Side-chain swaps in a minibinder against a heavy metal-responsive transcriptional regulator

The target was a heavy metal-responsive transcriptional regulator from Actinomycetota.

Target sequence: MTDMTVSELGRRTGTTADTIRYYQRIGLLPDVARSPAGYRLFTDSDVERLAFIKRAQRFGLQLDQISELLGVRDRGLCPCGHTRELLTGRLEELDEQLESLSRLRADIEHLLQGDSPSEADDAWPCGSGLIEIGARPKGGRK

Starting binder: SKAEKRKKLEKEAEKALKKLEKKKLLTDKKQFDDALEKILKVFYEDDDEFSKKEIEAAAKAELGV

The two are predicted to dock like this:
Amino acid sequence: MTDMTVSELGRRTGTTADTIRYYQRIGLLPDVARSPAGYRLFTDSDVERLAFIKRAQRFGLQLDQISELLGVRDRGLCPCGHTRELLTGRLEELDEQLESLSRLRADIEHLLQGDSPSEADDAWPCGSGLIEIGARPKGGRK
Amino acid sequence: SKAEKRKKLEKEAEKALKKLEKKKLLTDKKQFDDALEKILKVFYEDDDEFSKKEIEAAAKAELGV
Repeated sequence: MTDMTVSELGRRTGTTADTIRYYQRIGLLPDVARSPAGYRLFTDSDVERLAFIKRAQRFGLQLDQISELLGVRDRGLCPCGHTRELLTGRLEELDEQLESLSRLRADIEHLLQGDSPSEADDAWPCGSGLIEIGARPKGGRK
Repeated sequence: SKAEKRKKLEKEAEKALKKLEKKKLLTDKKQFDDALEKILKVFYEDDDEFSKKEIEAAAKAELGV
């Protein structure tokens, strides 16, 4: 059977019915025929189109960018050049995020080793004049 | 009224986006403002009613979450 309900389309694509309605509202999915009972009828073409949308979103592309790619595909053309451009930009963004996370990880690791590069500059988390719970005062017992 | 609809829509869209921001699924102000503008453009131009669920779905969809 080539026709399916919005519920079945959602199940096959991992997409909620509300999101499918939003995609139709903004033109990412076409309007579809309705059954005599009034519910929408989707096809395998809609499954493939949703799969394209979901994959592009997983790569971090915005819906208006995805709409541009779909417009090229709807004309029977491959949006290969524009897709490459968008994904190259995503790689650059991801590289920046990886560097930022790597730096954060290194900072935490250094703090936990007790070899702070600026021990005199910053006593975080204790601050000046605070002591660690259970720590002994310098030169004595607590 | 049309002004009342816009204020209600803006409030619901901001609420949905702030929920995603608290979940760390939205992390900068430009991204927040861009998504808000897109949601307002979609729902304000239409005479159709909107629901909280529709606005929440739009927020998630625009952010890819």

All structures and effects on binding were computed predictions, not measurements.

The first design put leucine in place of Phe43 and phenylalanine in place of Glu62 in the binder. Phe43 had rested against target Tyr22 and Arg25, while Glu62 had hydrogen-bonded to Tyr22 and touched target Leu63. As I read the prediction, this was a large loss for binding. No reliable pose emerged, perhaps because both swaps disturbed the surroundings of Tyr22. The starting binder remained the baseline.

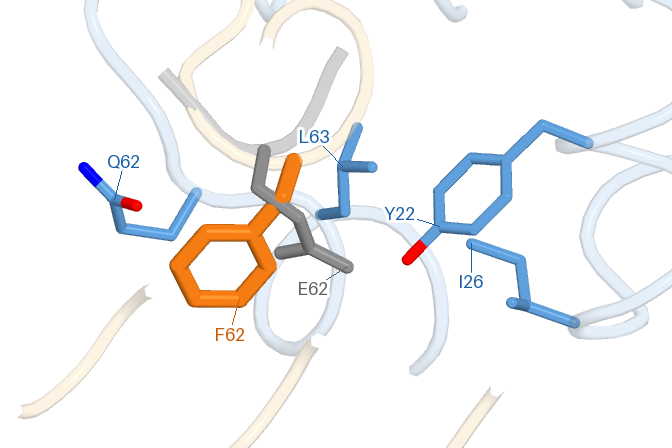
Phenylalanine in place of Glu62, overlaid on the earlier pose near target Tyr22 and Leu63, with the old side chain gray, the new one orange and target residues blue. In every panel, a dashed line is a polar contact in that particular model; some don't hold up in repeat predictions, and the text doesn't count them.

The second design had aspartate in place of Lys53, which had grazed target Asp18, and leucine in place of Ala57, which had packed against it. Relative to the baseline, this was predicted to be a far poorer binder. It could not be placed with confidence; charge repulsion or crowding at Asp18 could have been responsible.

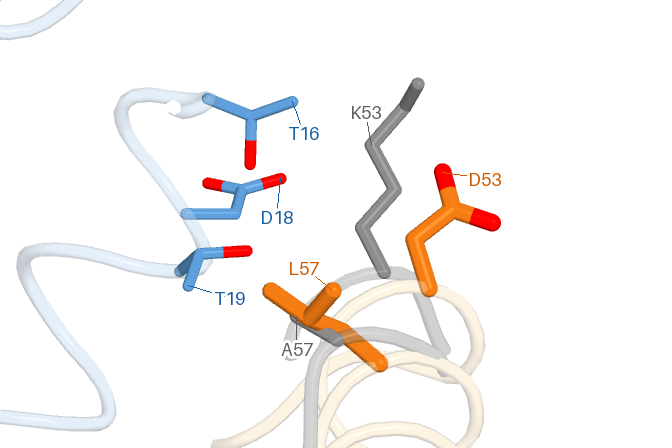
Leucine in place of Ala57 and aspartate in place of Lys53, near target Thr16, Asp18 and Thr19.

Next came isoleucine in place of Ala35, in the second helix, and proline in place of Glu49, in the following loop. Neither old residue had made steady target contact. Predicted engagement with the target intensified, and this became the baseline. Ile35 made no steady contact, but the Pro49 backbone hydrogen-bonded to target Arg21 and Arg25. Proline may have stiffened the loop in a useful shape, though neither swap was tested alone.

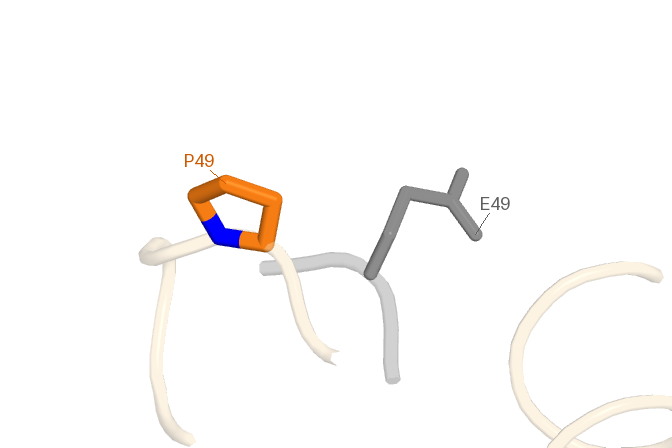
Proline in place of Glu49, with no target residue near enough to draw.

The fourth design carried leucine in place of Val42, which had packed against target Arg25 and Ile26, and tyrosine in place of Gly64, which had brushed target Gln57. The computed call was much weaker binding. Leu42 lay against target Tyr22 and Ile26, Tyr64 against target Gln62, and binder Lys53 against target Asp18. Binder Pro49 lost its bond to Arg25, suggesting that added bulk had disturbed the fit.

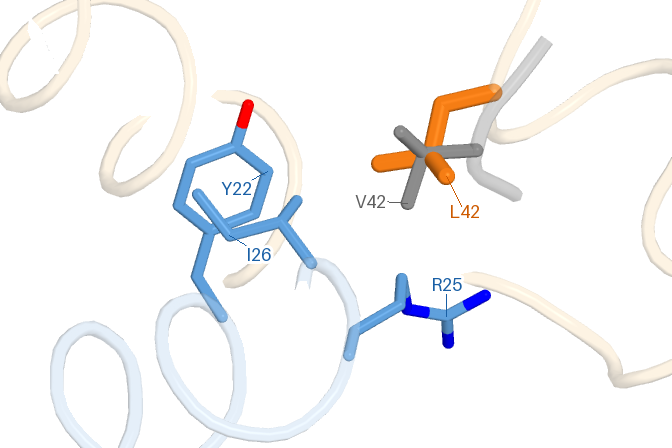
Leucine in place of Val42, beside target Tyr22, Arg25 and Ile26.

The fifth design put arginine in place of Lys5, which lacked steady target contact, and asparagine in place of Gly64, near target Gln57. Following these swaps, the binder was predicted to bind about as strongly as before, and neither was kept. Asn64 packed against Gln57 and hydrogen-bonded to its backbone, apparently for little net benefit.

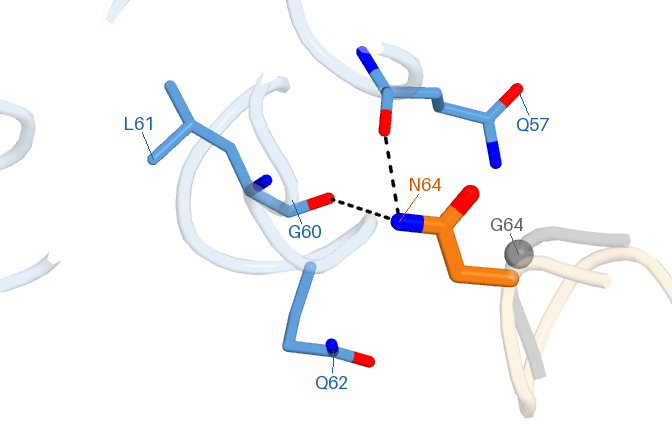
Asparagine in place of Gly64, near target Gln57, Gly60, Leu61 and Gln62.

The sixth design had phenylalanine in place of Val42, next to target Arg25 and Ile26, and tyrosine in place of Ser51, a loop residue skimming target Asp18. I read the prediction as a large loss. No dependable pose was found, and either ring may have been too large for its site.

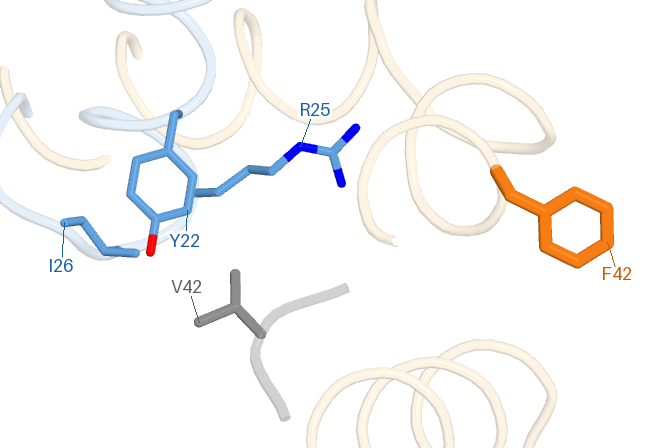
Phenylalanine in place of Val42, overlaid on the earlier pose beside target Tyr22, Arg25 and Ile26.

The seventh design combined glutamate in place of Ala61 with asparagine in place of Gly64. Ala61, in the third helix, had touched target Tyr22 and made a backbone hydrogen bond to target Gln57, which Gly64 had grazed. Relative to the baseline, this was modelled as a better binder, and both swaps were carried forward. Glu61 packed against target Thr19 and Tyr23, hydrogen-bonded to Tyr23 and Gln57, and formed a salt bridge with target Lys54. Asn64 bonded to the target backbone at Gln57 and Leu61, and binder Asp48 paired with target Arg21. This wider polar network may have helped.

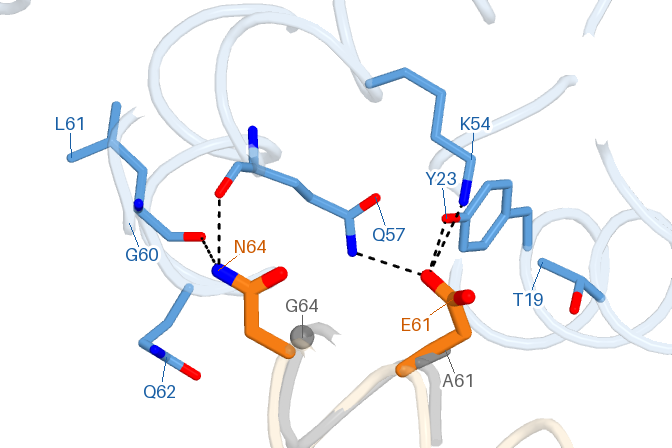
Glutamate in place of Ala61 and asparagine in place of Gly64, among target Thr19, Tyr23, Lys54, Gln57 and Leu61.

Arginine in place of Lys11 and glycine in place of Lys24 came next; neither lysine had steadily touched the target. Predicted engagement stayed about level, so the baseline stood. The new residues made no steady contact either, and binder Lys38 lost its salt bridge to target Asp64 at no evident cost.

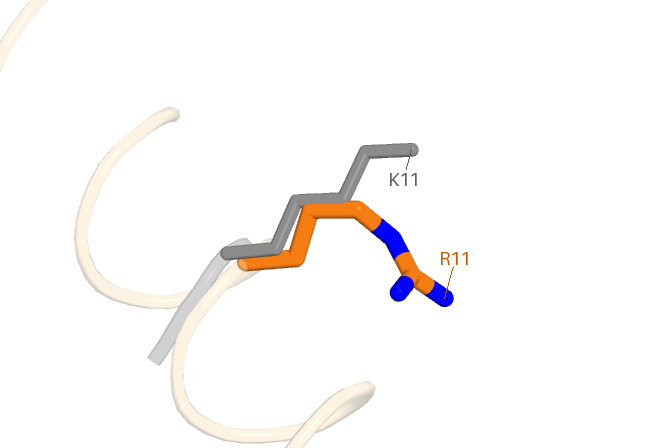
Arginine in place of Lys11, with no target residue within drawing range.

The ninth design paired arginine in place of Lys11, off the interface, with tyrosine in place of Phe43, against target Tyr22 and Arg25. The computed call was essentially unchanged binding, and neither swap was kept. Tyr43 preserved the packing, probably because it retained the ring, although binder Asp48 parted from target Arg21 and binder Glu62 from target Leu63.

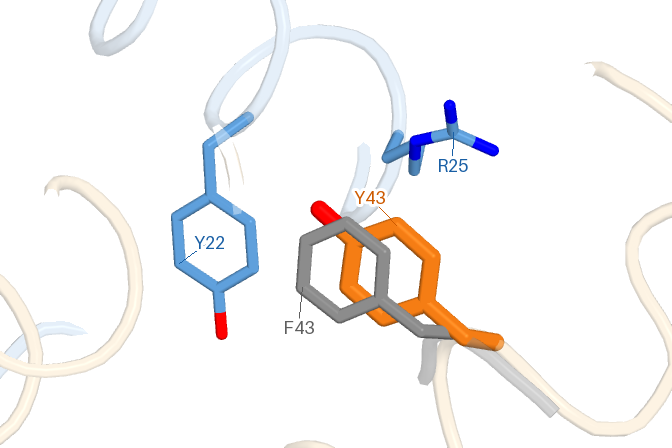
Tyrosine in place of Phe43, beside target Tyr22 and Arg25.

The tenth design had tyrosine in place of Phe50, which had grazed target Arg25, and glutamate in place of Asn64, which had bonded to the target backbone at Gln57 and Leu61. Following these swaps, the binder was expected to bind more weakly. Tyr50 still only grazed Arg25, binder Asp48 gained a backbone bond to that arginine, and Glu64 bonded to target Gln62 instead. Glutamate lacks asparagine's hydrogen-bond donor, a possible cause that was not isolated.

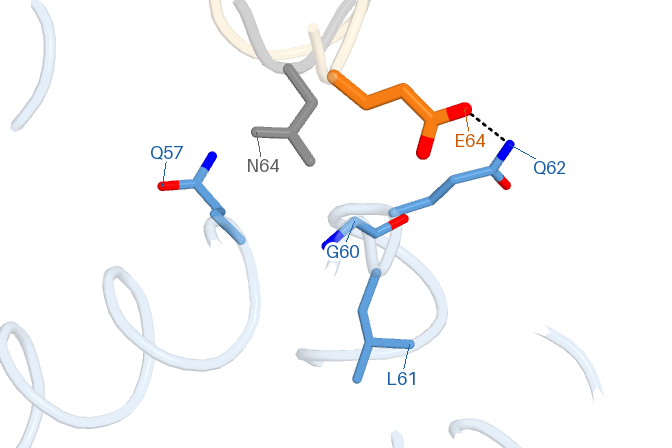
Glutamate in place of Asn64, near target Gln57, Leu61 and Gln62.

The eleventh design put glutamine in place of Ala57, against target Asp18, and isoleucine in place of Glu62, the partner of target Tyr22 and Leu63. To my eye, the prediction showed a large loss. The glutamine stayed against Asp18 and bonded to target Thr19, while Ile62 kept only its packing against Tyr22. Binder Asp46 and Glu61 gained some packing, but binder Lys38 lost its salt bridge and binder Glu54 came close to Asp18. That repulsion and the missing hydrogen bond to Tyr22 plausibly outweighed the gains.

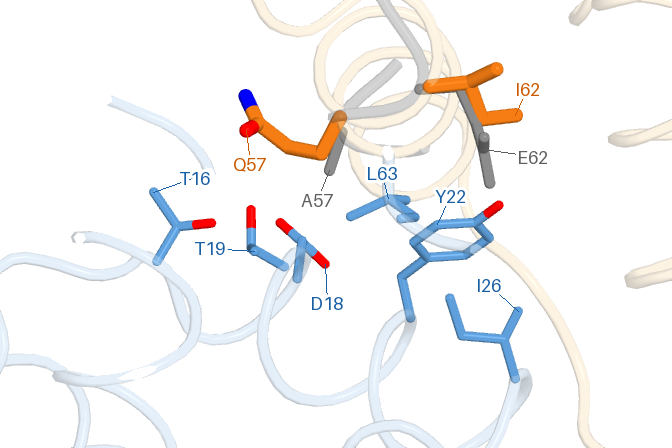
Isoleucine in place of Glu62 and glutamine in place of Ala57, near target Asp18, Thr19, Tyr22 and Leu63.

The twelfth design had arginine in place of Lys8, which lacked steady contact, and alanine in place of Glu61, which had reached target Thr19, Tyr23, Lys54 and Gln57. Relative to the baseline, this was predicted to be a roughly equivalent binder, and it was not adopted. Ala61 resumed its contacts with target Tyr22 and Gln57. The glutamate's network therefore looked dispensable, and the contacts did not fully explain the seventh design's gain.

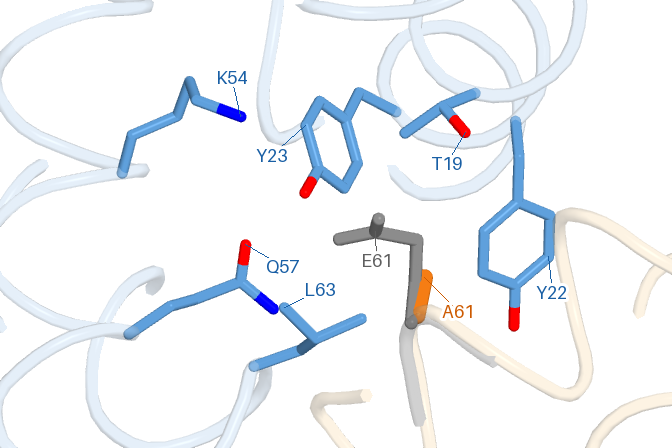
Alanine in place of Glu61, among target Tyr22, Tyr23, Lys54 and Gln57.

The thirteenth design joined tyrosine in place of Phe43, against target Tyr22 and Arg25, with threonine in place of Ser51, lightly touching target Asp18. Modelled engagement remained about steady, and the baseline stayed. Both new residues kept the old contacts, as seemed reasonable for such similar side chains.

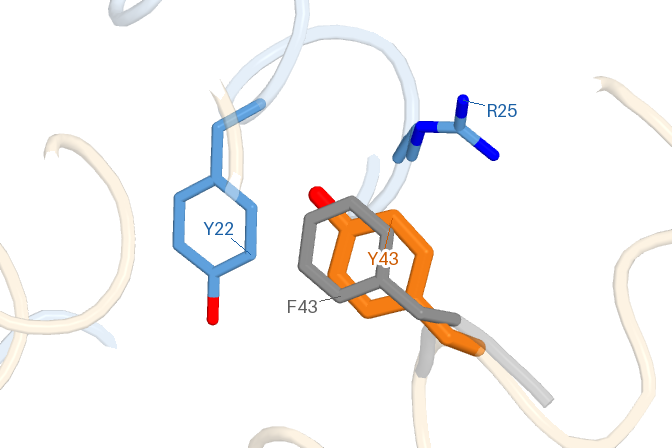
Tyrosine in place of Phe43, with target Tyr22 and Arg25.

The fourteenth design put leucine in place of Lys38, salt-bridged to target Asp64, and methionine in place of Glu62, hydrogen-bonded to target Tyr22. The computed call was far weaker binding. No trustworthy pose appeared. Because the eighth design had shed the same salt bridge harmlessly, losing Glu62 seemed the likelier cause.

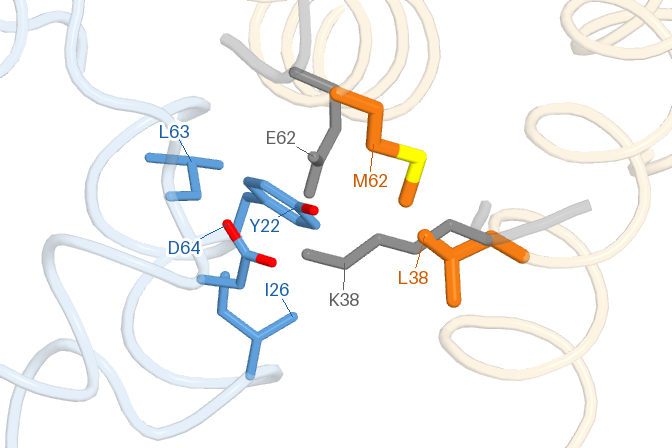
Methionine in place of Glu62 and leucine in place of Lys38, near target Tyr22, Ile26, Leu63 and Asp64.

The fifteenth design had phenylalanine in place of Ala58, which had sat against target Tyr22, and histidine in place of Asn64, bonded to target Gln57 and Leu61. Following these swaps, the binder was predicted to bind much more weakly. Its placement was uncertain. A ring may not have fitted where a methyl group had met Tyr22, though the histidine could also have contributed.

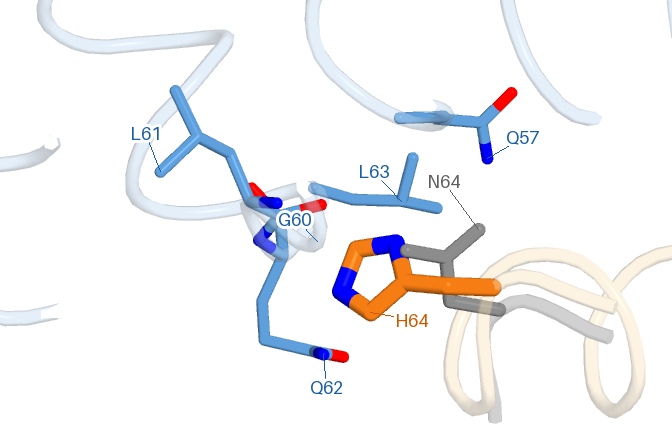
Histidine in place of Asn64, overlaid on the earlier pose near target Gln57, Leu61 and Gln62.

The sixteenth design put asparagine in place of Asp48, paired with target Arg21, and arginine in place of Pro49, whose backbone had bonded to target Arg25. I took the prediction as a large loss. The binder shifted: Asn48 bonded to target Tyr23, and Arg49 lay against target Gly60, near the like charge of target Arg90. Binder Lys38 lost its salt bridge, and binder Glu54 its packing against Arg21 and Arg25. A more positive, more flexible loop probably suited those arginines poorly.

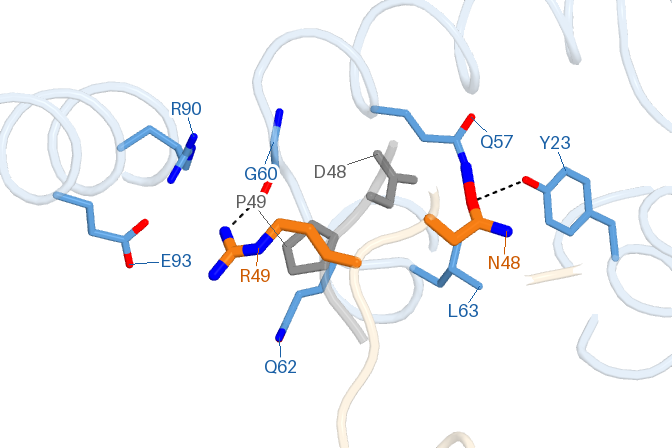
Arginine in place of Pro49 and asparagine in place of Asp48, with the old binder overlaid on the new pose near target Tyr23, Gly60 and Arg90.

The seventh design was the best overall, predicted to bind far better than the start. It carried Ile35, Pro49, Glu61 and Asn64.

Final binder: SKAEKRKKLEKEAEKALKKLEKKKLLTDKKQFDDILEKILKVFYEDDDPFSKKEIEAAAKEELNV

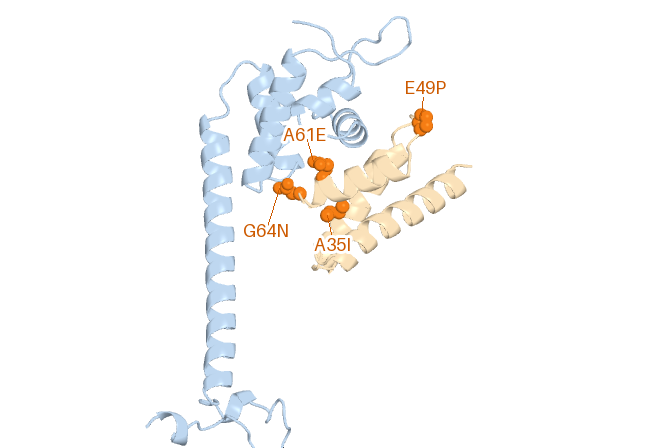
The final complex, with the target pale blue, the binder pale orange and side chains that differ from the start as orange spheres.

The predictions favored a close fit around target Tyr22, Arg25 and Ile26, with valine at binder position 42, phenylalanine or tyrosine at 43, alanine at 58 and a hydrogen-bonding glutamate at 62, plus alanine at 57 against target Asp18. Facing target Arg21 and Arg25, they favored acidic binder residues at 46, 48 and 54, with proline at 49. Asparagine at binder position 64 suited the target backbone, while 61 accepted glutamate or alanine. Because swaps came in pairs, these preferences remained inferences. The changes to avoid in the binder appeared to be extra bulk at 42, 57 or 58, hydrophobic residues at 62, and a more positive loop at 48 and 49.